Scientist: The target is a DUF45 domain-containing protein from Thermoprotei: MRDRSLESFKEVIKKILDAYRLQLGVDEDVKIKIRRYRTRAAFSNIKTKTIYINKELLDLGEETLKYLILHELIHIKLNTKYHNGEFHSILSRFISPEEITIIRRNISERLLKIKS

The starting nanobody, numbered sequentially along its chain, is: DVQLVESGGGLVNPGGSLRLSCAASGRTFDVLDMGWFRQAPGKEREFVVAIGLLGTTYDAVSLEGRFTISRDNAKNTVYLQINSLRPEDTAVYYCASGLLLRGSRYRVAGGYNYWGQGTLVTVSS

Predicted complex (target, then binder):
Amino acid sequence: MRDRSLESFKEVIKKILDAYRLQLGVDEDVKIKIRRYRTRAAFSNIKTKTIYINKELLDLGEETLKYLILHELIHIKLNTKYHNGEFHSILSRFISPEEITIIRRNISERLLKIKS
Amino acid sequence: DVQLVESGGGLVNPGGSLRLSCAASGRTFDVLDMGWFRQAPGKEREFVVAIGLLGTTYDAVSLEGRFTISRDNAKNTVYLQINSLRPEDTAVYYCASGLLLRGSRYRVAGGYNYWGQGTLVTVSS
């Protein structure tokens, strides 16, 4: 994944976001910001409808990128930071628990490496 | 609403190579995951290869790496390079696209939403 530019990732991320927005019925604009973080994979500001993605995770593969965008968009859709039953119900329509486990392990391993 | 048109099929000799193309048109092309399947007469449709949005590829292990997928987003086109052709590769080859496919779903026909009409590859025996 080396040599893929940040601009190339931004273009793909916008398309992924818009596809998930369509499937979830999220009509309002949602902003994407890509920043470096030491301890966080992604997060959202529900009030400003902004999703923040850790730049250090972009090269972990397509499954990780899709997961991060989807995960944060569900928080915006449900207007809550909690991982309640509805959150998990929506998420499971798109990605299996086994796949999530693998993705989260890869994220954790990368974040530990960044801290060192 | 995505339309897929395959081309490049034909009659080839064993050991030869062939490159198939799949031209896609539609609204969300840049977020489409793409795959190739094939179906020999009297057999079930079989997964061949797939490629994701960032270029990650997924191969059928039984095909031993003889099939290579690539994509050109500027041309809205996906390619299938078939090398070391064998008579058992004779089949109709189908291009397929899916929206936001996940891991194991790349390898299953049910994961794909749009299908081309297919292009026939015949390897002489």
């Amino acid at each position: 994944m080396r040599d893929r530019s940040l601009e190339s990732f931004k273009e793909v991320i916008k398309k992924i976001l818009d596809a998930y927005r369509l499937q979830l019925g999220v009509d309002e604009d949602v902003k994407i910001k890509i920043r470096r973080y030491r301890t966080r994979a992604a997060f959202s500001n529900i009030k400003t409808k902004t999703i923040y993605i850790n730049k250090e995770l972009l090269d972990l593969g397509e499954e990780t990128l899709k997961y991060l965008i989807l995960h944060e968009l569900i928080h915006i859709k449900l207007n809550t930071k909690y991982h309640n039953g509805e959150f998990h119900s929506i998420l499971s329509r798109f990605i299996s628990p086994e796949e999530i486990t693998i993705i989260r392990r890869n994220i954790s391993e990368r974040l530990l490496k960044i801290k060192s | 609403d995505v339309q897929l048109v395959e081309s490049g099929g034909g009659l080839v000799n064993p050991g030869g190579s062939l490159r198939l193309s799949c031209a896609a048109s539609g609204r969300t092309f840049d977020v489409l995951d793409m795959g190739w399947f094939r179906q020999a007469p009297g057999k079930e449709r079989e997964f061949v290869v797939a490629i994701g949005l960032l270029g990650t590829t997924y191969d059928a292990v039984s095909l031993e790496g003889r099939f290579t997928i690539s994509r050109d987003n500027a041309k809205n086109t996906v390619y299938l390079q078939i090398n070391s052709l064998r008579p058992e590769d004779t089949a109709v080859y189908y291009c397929a696209s899916g929206l936001l496919l996940r891991g194991s779903r790349y390898r299953v026909a049910g994961g794909y939403n749009y299908w081309g009409q297919g292009t026939l590859v015949t390897v002489s025996s």

All structures and binding outcomes here are computed, with no measured affinities behind them.

The first trial is R102L+G103L, in the binder's CDR3. R102 lies against the target's F94 and I95, hydrogen-bonding to the F94 backbone, while the G103 backbone bonds to target E63. Is the variant predicted to bind more strongly or more weakly?

Colleague: Much more strongly, so it becomes the template. L102 packs against target E63, K66 and I95, and L103 against E63, I95, E99 and I103. Binder S104 and R105 gain hydrogen bonds to target E99 and the R93 backbone. Leucine plausibly suits this patch of isoleucines and the carbon stems of charged residues, though this trial cannot divide the credit.

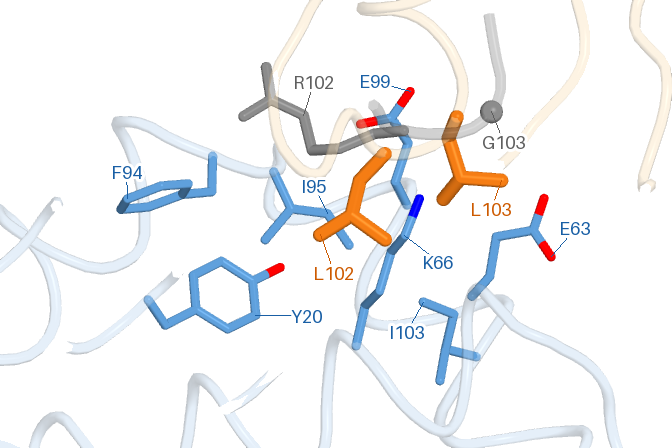
R102L+G103L near target E63, K66, F94, I95, E99 and I103, with old side chains gray, new ones orange and target residues blue. Each close-up shows one of several predicted models, with close polar atoms joined by dashes; the text goes by what most predictions agree on, which may be fewer bonds.

Scientist: Next is Y58N+L102W. Y58, in CDR2, hydrogen-bonds to target E63, and L102 rests on E63, K66 and I95. How does predicted binding shift, if at all?

Colleague: Sharply downward. N58 makes no lasting contact. W102 reaches additional target residues, Y67, F94 and I103, but binder L103 and R105 lose contacts. The large ring may crowd its neighbors, or the missing tyrosine bond may be responsible.

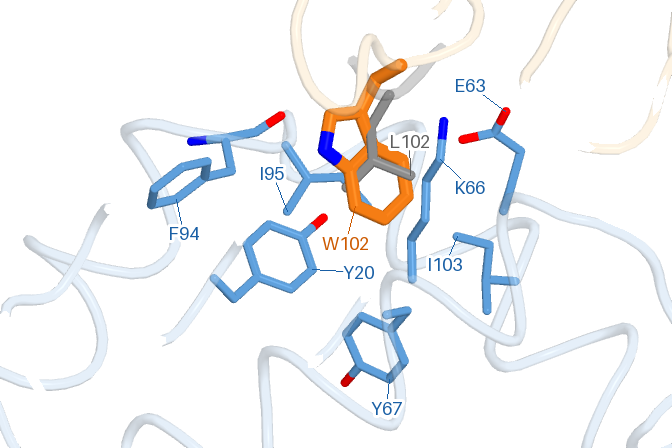
L102W beside target E63, K66, Y67, F94, I95 and I103.

Scientist: Characterise the predicted outcome of R27S+L102E. R27, in CDR1, grazes target L22, and L102 sits against E63, K66 and I95.

Colleague: Impaired binding. S27 makes no steady contact, E102 only brushes target R93 and F94, and the binder's L101 loses its backbone bond to K66. A carboxylate is probably costly to bury beside I95 and the acidic E63.

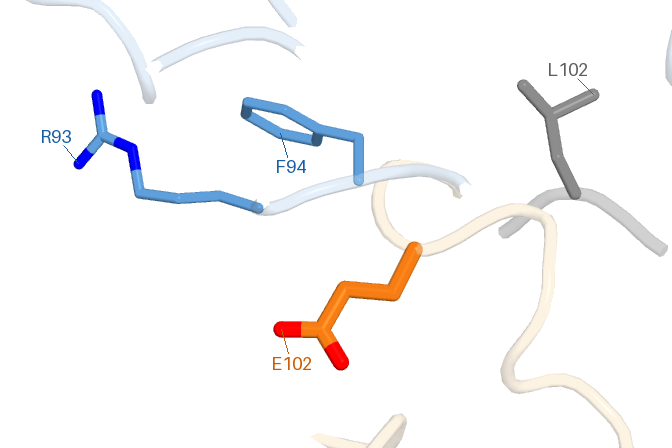
L102E near target R93 and F94, with the old binder laid onto the new pose.

Scientist: In L103G+Y106L, L103 starts against target E63, I95, E99 and I103, and CDR3's Y106 hydrogen-bonds to E62 and K66. Is the prediction stronger or weaker than the template?

Colleague: Neither, about on par, so the template stays. G103 recovers its backbone bond to target E63, perhaps offsetting the lost packing. L106 just skims E63, which suggests the tyrosine's bonds are dispensable.

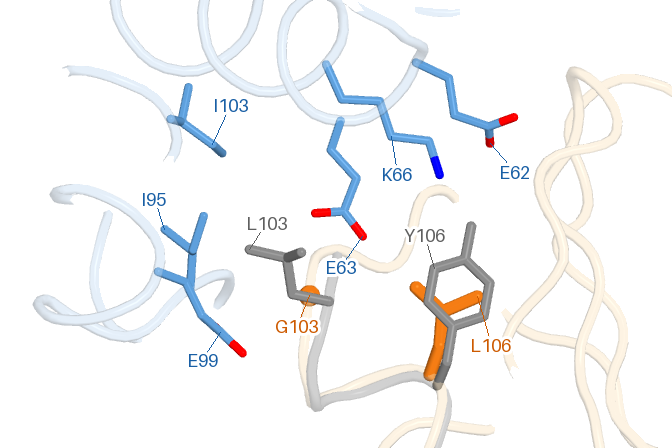
L103G+Y106L with target E62, E63, K66, I95, E99 and I103.

Scientist: What about V31I+S104R? V31, in CDR1, leans on target K15, and S104 bonds to E99 through both backbone and side chain. Does modelled binding move?

Colleague: It moves downward. I31 keeps the K15 contact. R104 keeps the backbone bond but trades the hydroxyl's bond for packing on E99, and binder R105 loses its bond to R93. Despite opposite charges, no salt bridge appears, so a short polar group may fit better.

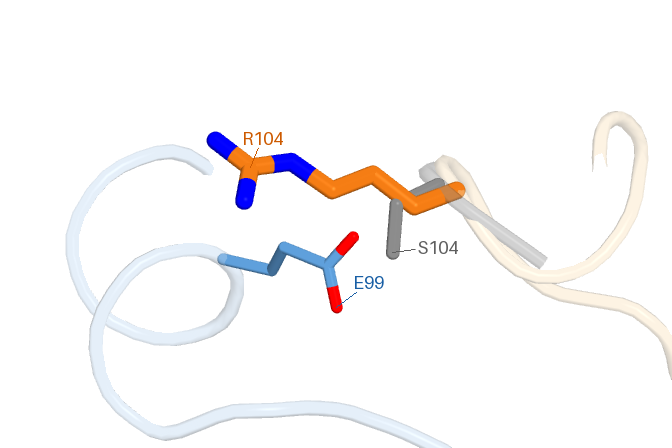
S104R beside target E99.

Scientist: Take F29S+Y106F. F29, in CDR1, has no regular target contact, while Y106 bonds to target E62 and K66. What outcome is expected?

Colleague: Improved binding, and this becomes the template. S29 stays clear of the target, and F106 hardly reaches K66. Target K15 loses binder D30 and V31, including a salt bridge to D30, and meets L53 instead. These contacts don't explain the gain, and neither substitution can claim it alone.

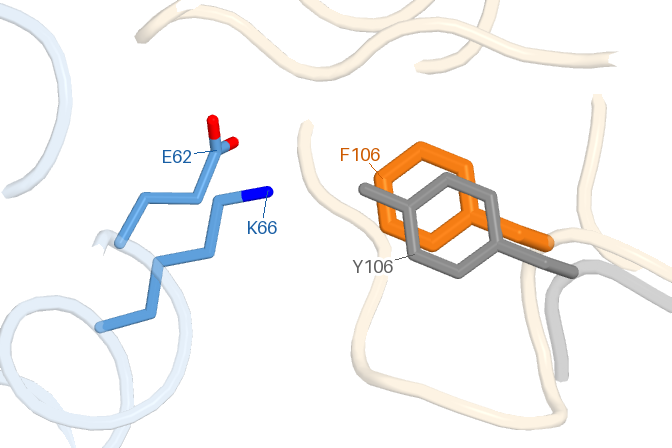
Y106F near target E62 and K66.

Scientist: Now L54F+L102K. L54, in CDR2, packs against target R4, V12 and E62, with a backbone bond to E62, and L102 covers E63, K66 and I95. Stronger or weaker, by prediction?

Colleague: Weaker, and the pose shifts. F54 meets target F9, V12, G61, E62 and L65, but it and binder T56 lose their hydrogen bonds to E62. K102 touches only F94. The ring may displace CDR2, and lysine seems a poor match for the leucine's patch.

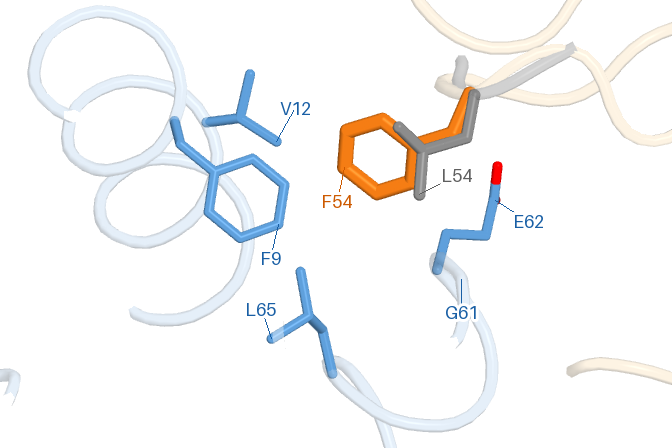
L54F with target F9, V12, G61, E62 and L65, the old binder laid onto the new pose.

Scientist: How does computed binding respond to L103G+A109V? L103 contacts target E63, I95, E99 and I103, whereas A109, also in CDR3, has no steady partner.

Colleague: It holds about level. G103 again bonds to E63 through its backbone, V109 stays off the target, and binder L99 adds a backbone bond to Q23. Leucine and glycine look like alternative ways of serving position 103.

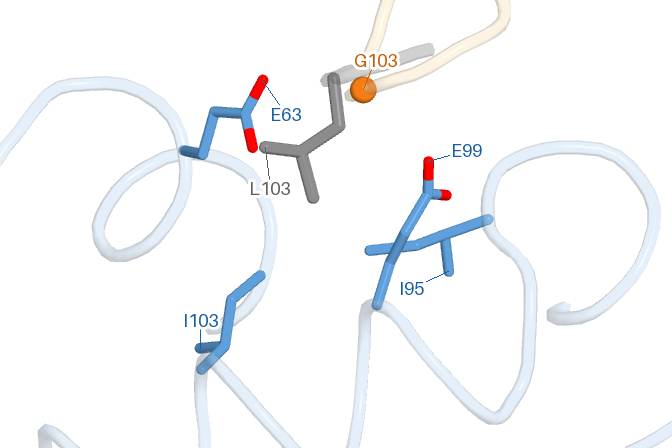
L103G with target E63, I95, E99 and I103.

Scientist: Describe the prediction for V108G+A109V. Neither CDR3 residue consistently touches the target.

Colleague: Essentially unchanged binding. The replacements make no steady contact either, which probably explains the tolerance.

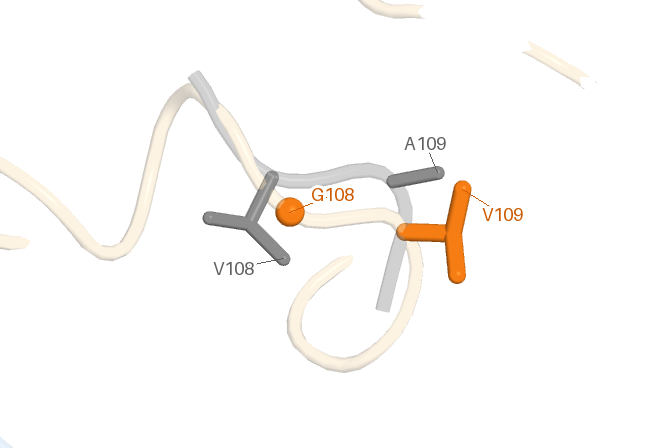
V108G+A109V, with no target residue close enough to be drawn.

Scientist: In L53K+R105K, CDR2's L53 rests on target K15 and bonds to E62 through its backbone, while R105 bonds to the backbone of target R93. Is the variant predicted to be stronger or weaker?

Colleague: Far weaker. K53 keeps the backbone bond but puts a positive charge beside target K15. K105 loses the R93 bond and only grazes R93 and F94. Repulsion and the loss of arginine's longer, branched donor group could both contribute.

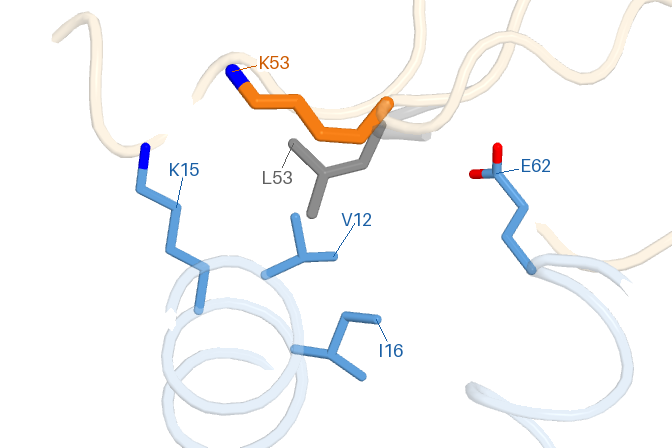
L53K among target V12, K15, I16 and E62.

Scientist: Which way, if any, does the prediction go with L54A+R105I? L54 sits against target R4, V12 and E62, and R105 bonds to the R93 backbone.

Colleague: Steeply downward. A54 retains V12 and E62, backbone bond included, but no longer reaches R4. I105 has no side-chain donor and merely brushes target F94. Alanine may underfill its site, and the R93 bond is lost again.

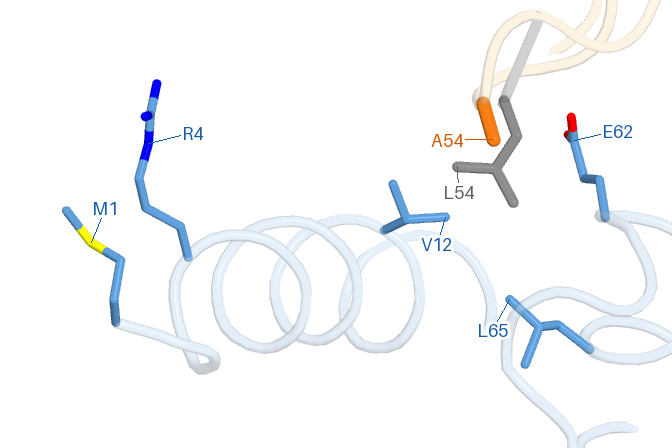
L54A with target M1, R4, V12, E62 and L65.

Scientist: Characterise the modelled outcome of G52R+F106V. G52, in CDR2, lightly touches target E62, and F106 lightly touches K66.

Colleague: Severely impaired binding. No reliable pose emerges, so there are no contacts to interpret. Arginine might not fit where glycine sits, but the valine cannot be ruled out.

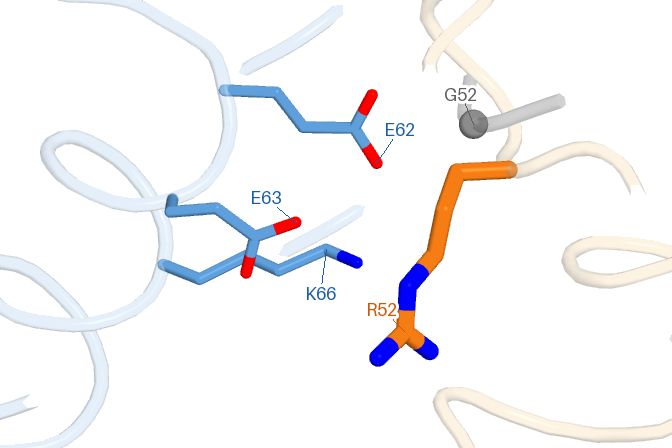
G52R near target E62, E63 and K66.

Scientist: Next, L54F+L99G. L54 lies against target R4, V12 and E62, and CDR3's L99 against Q23. Is predicted binding stronger or weaker?

Colleague: Weaker. F54 meets target V12, K15, I16 and E62, and G99 scarcely reaches Q23. Binder residues 53 and 54 lose their backbone bonds to E62, and D33 loses its salt bridge to K66. CDR3 gains backbone bonds to Y20 and F94, but the ring again appears to unsettle CDR2.

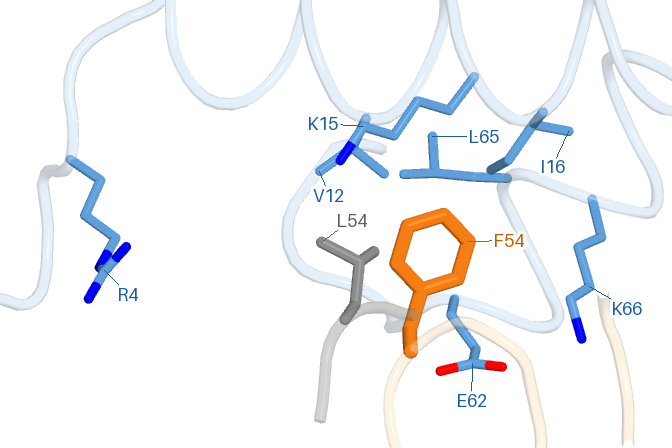
L54F with target R4, V12, K15, I16, E62, L65 and K66.

Scientist: Does the prediction shift with T56S+S104R? T56, in CDR2, packs against target E62, and both its backbone and hydroxyl bond to it. S104 bonds likewise to E99.

Colleague: It shifts downward. S56 preserves all of threonine's contacts, while R104 again gives up the side-chain bond to target E99. That makes the arginine the likelier cause.

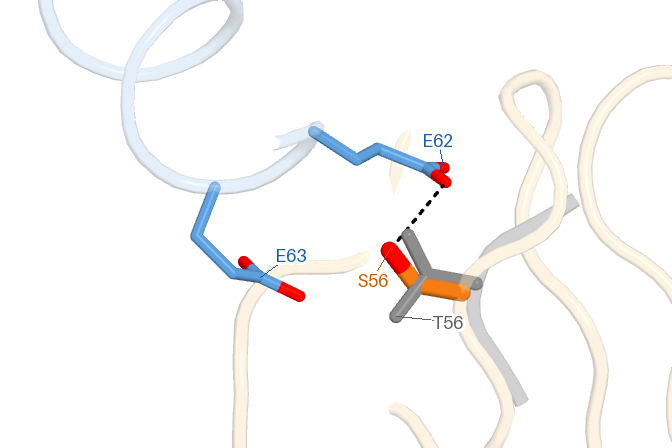
T56S beside target E62 and E63.

Scientist: What is the expected result of T56R+L102K? T56 is bonded to target E62, and L102 nestles against E63, K66 and I95.

Colleague: Greatly impaired binding. R56 leaves E62 for a salt bridge with target E63 and a bond to the L60 backbone. K102 again touches only F94, and binder L101 and S104 lose bonds to K66 and E99. The new salt bridge apparently cannot repay those losses.

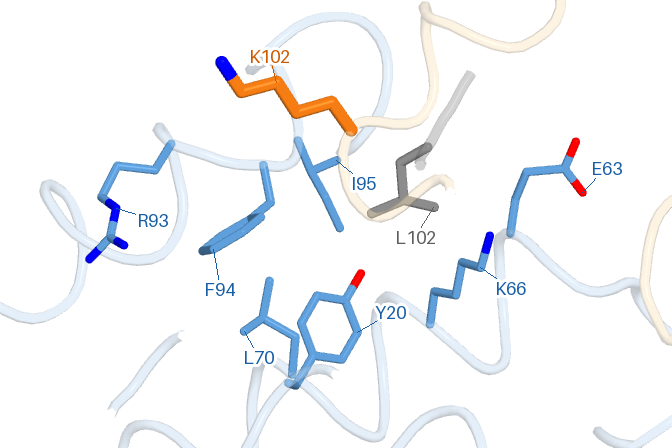
L102K with target Y20, E63, K66, R93, F94 and I95.

Scientist: Consider L102I+L103G. Both leucines touch target E63 and I95, with L102 also on K66 and L103 on E99 and I103. Stronger or weaker in the model?

Colleague: Neither, roughly level with the template. I102 keeps leucine's partners and G103 bonds to E63, though binder L99 leaves Q23. Since glycine repeatedly seems tolerated at 103, the first trial's gain probably comes mainly from the aliphatic side chain at 102.

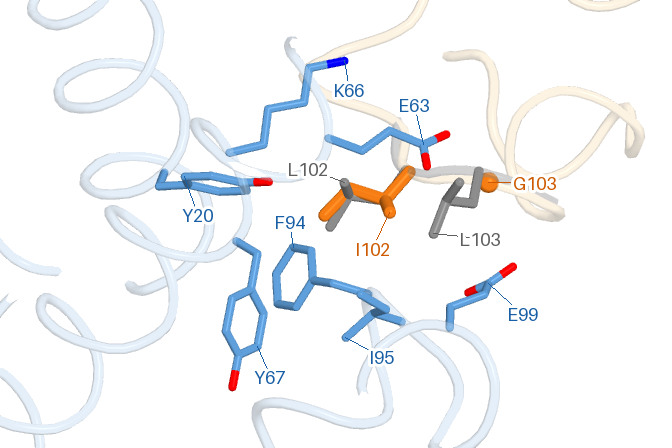
L102I+L103G with target Y20, E63, K66, F94, I95 and E99.

Scientist: In L54Y+L100F, L54 starts against target R4, V12 and E62, and CDR3's L100 against I16, A19, Y20 and K66. How does predicted binding change, if at all?

Colleague: It falls a long way. Y54 keeps V12 and E62 but exchanges R4 for F9. F100 keeps only Y20, leaving I16, A19 and K66 for Q23 and F94. The rigid ring may not fit leucine's place between the target's helices.

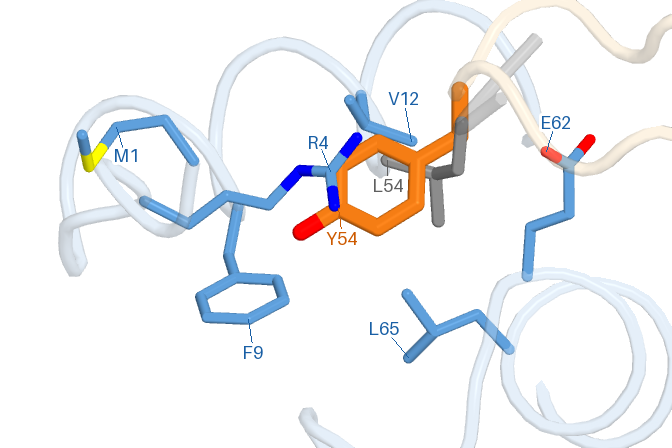
L54Y with target M1, R4, F9, V12, E62 and L65.

Scientist: Characterise the prediction for L54Y+L100M, starting from the same leucines, L54 on target R4, V12 and E62, and L100 on I16, A19, Y20 and K66.

Colleague: Impaired binding, though less so than with F100. M100 keeps leucine's partners and adds a backbone bond to Y20, so a flexible chain seems to fit better than a ring. Y54 touches only V12 and E62, and residues 53 and 54 lose their backbone bonds to E62, making the tyrosine the likelier problem.

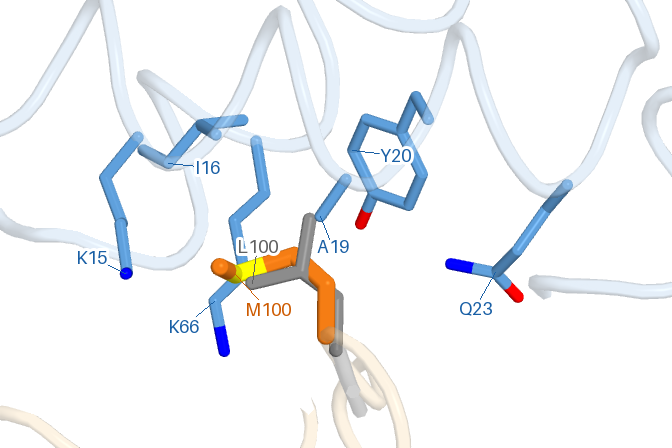
L100M with target K15, I16, A19, Y20, Q23 and K66.

Scientist: Which design comes out best overall?

Colleague: The template carrying F29S+Y106F on top of R102L+G103L. It is predicted to bind far better than the start, with moderate confidence in its interface.

Its sequence is: DVQLVESGGGLVNPGGSLRLSCAASGRTSDVLDMGWFRQAPGKEREFVVAIGLLGTTYDAVSLEGRFTISRDNAKNTVYLQINSLRPEDTAVYYCASGLLLLLSRFRVAGGYNYWGQGTLVTVSS

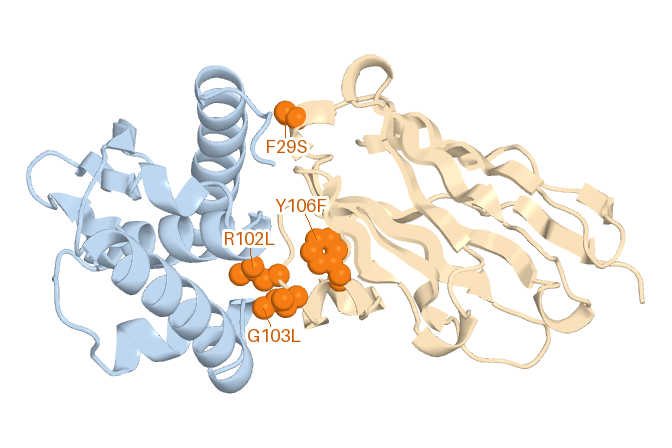
The whole final complex, target pale blue and binder pale orange, with side chains that differ from the start as orange spheres.

Scientist: What does this target want from a binder?

Colleague: The predictions favor medium-sized aliphatic side chains framed by hydrogen bonds, although paired substitutions make each assignment an inference. In CDR3, they favor leucine or isoleucine at 102 against target E63, K66 and I95, and leucine at 100 against I16, A19 and Y20. Position 103 takes leucine or glycine. S104 bonds to target E99, and R105 to the R93 backbone.

In CDR2, residues 53 to 56 hold target E62 through their backbones. The favored side chains are leucine at 53 and 54 and a small hydroxyl at 56, with glycine the cautious choice at 52. Binder Y58 bonds to target E63, while D33 and the L101 backbone engage K66. The best design also has S29 and F106, for reasons its contacts leave unclear.

The predictions argue against charge or tryptophan at 102, rings at 54 or 100, alanine at 54, lysine at 53, arginine at 56 or 104, and replacing R105. Extra contacts are not expected to help when they displace those already holding the two loops.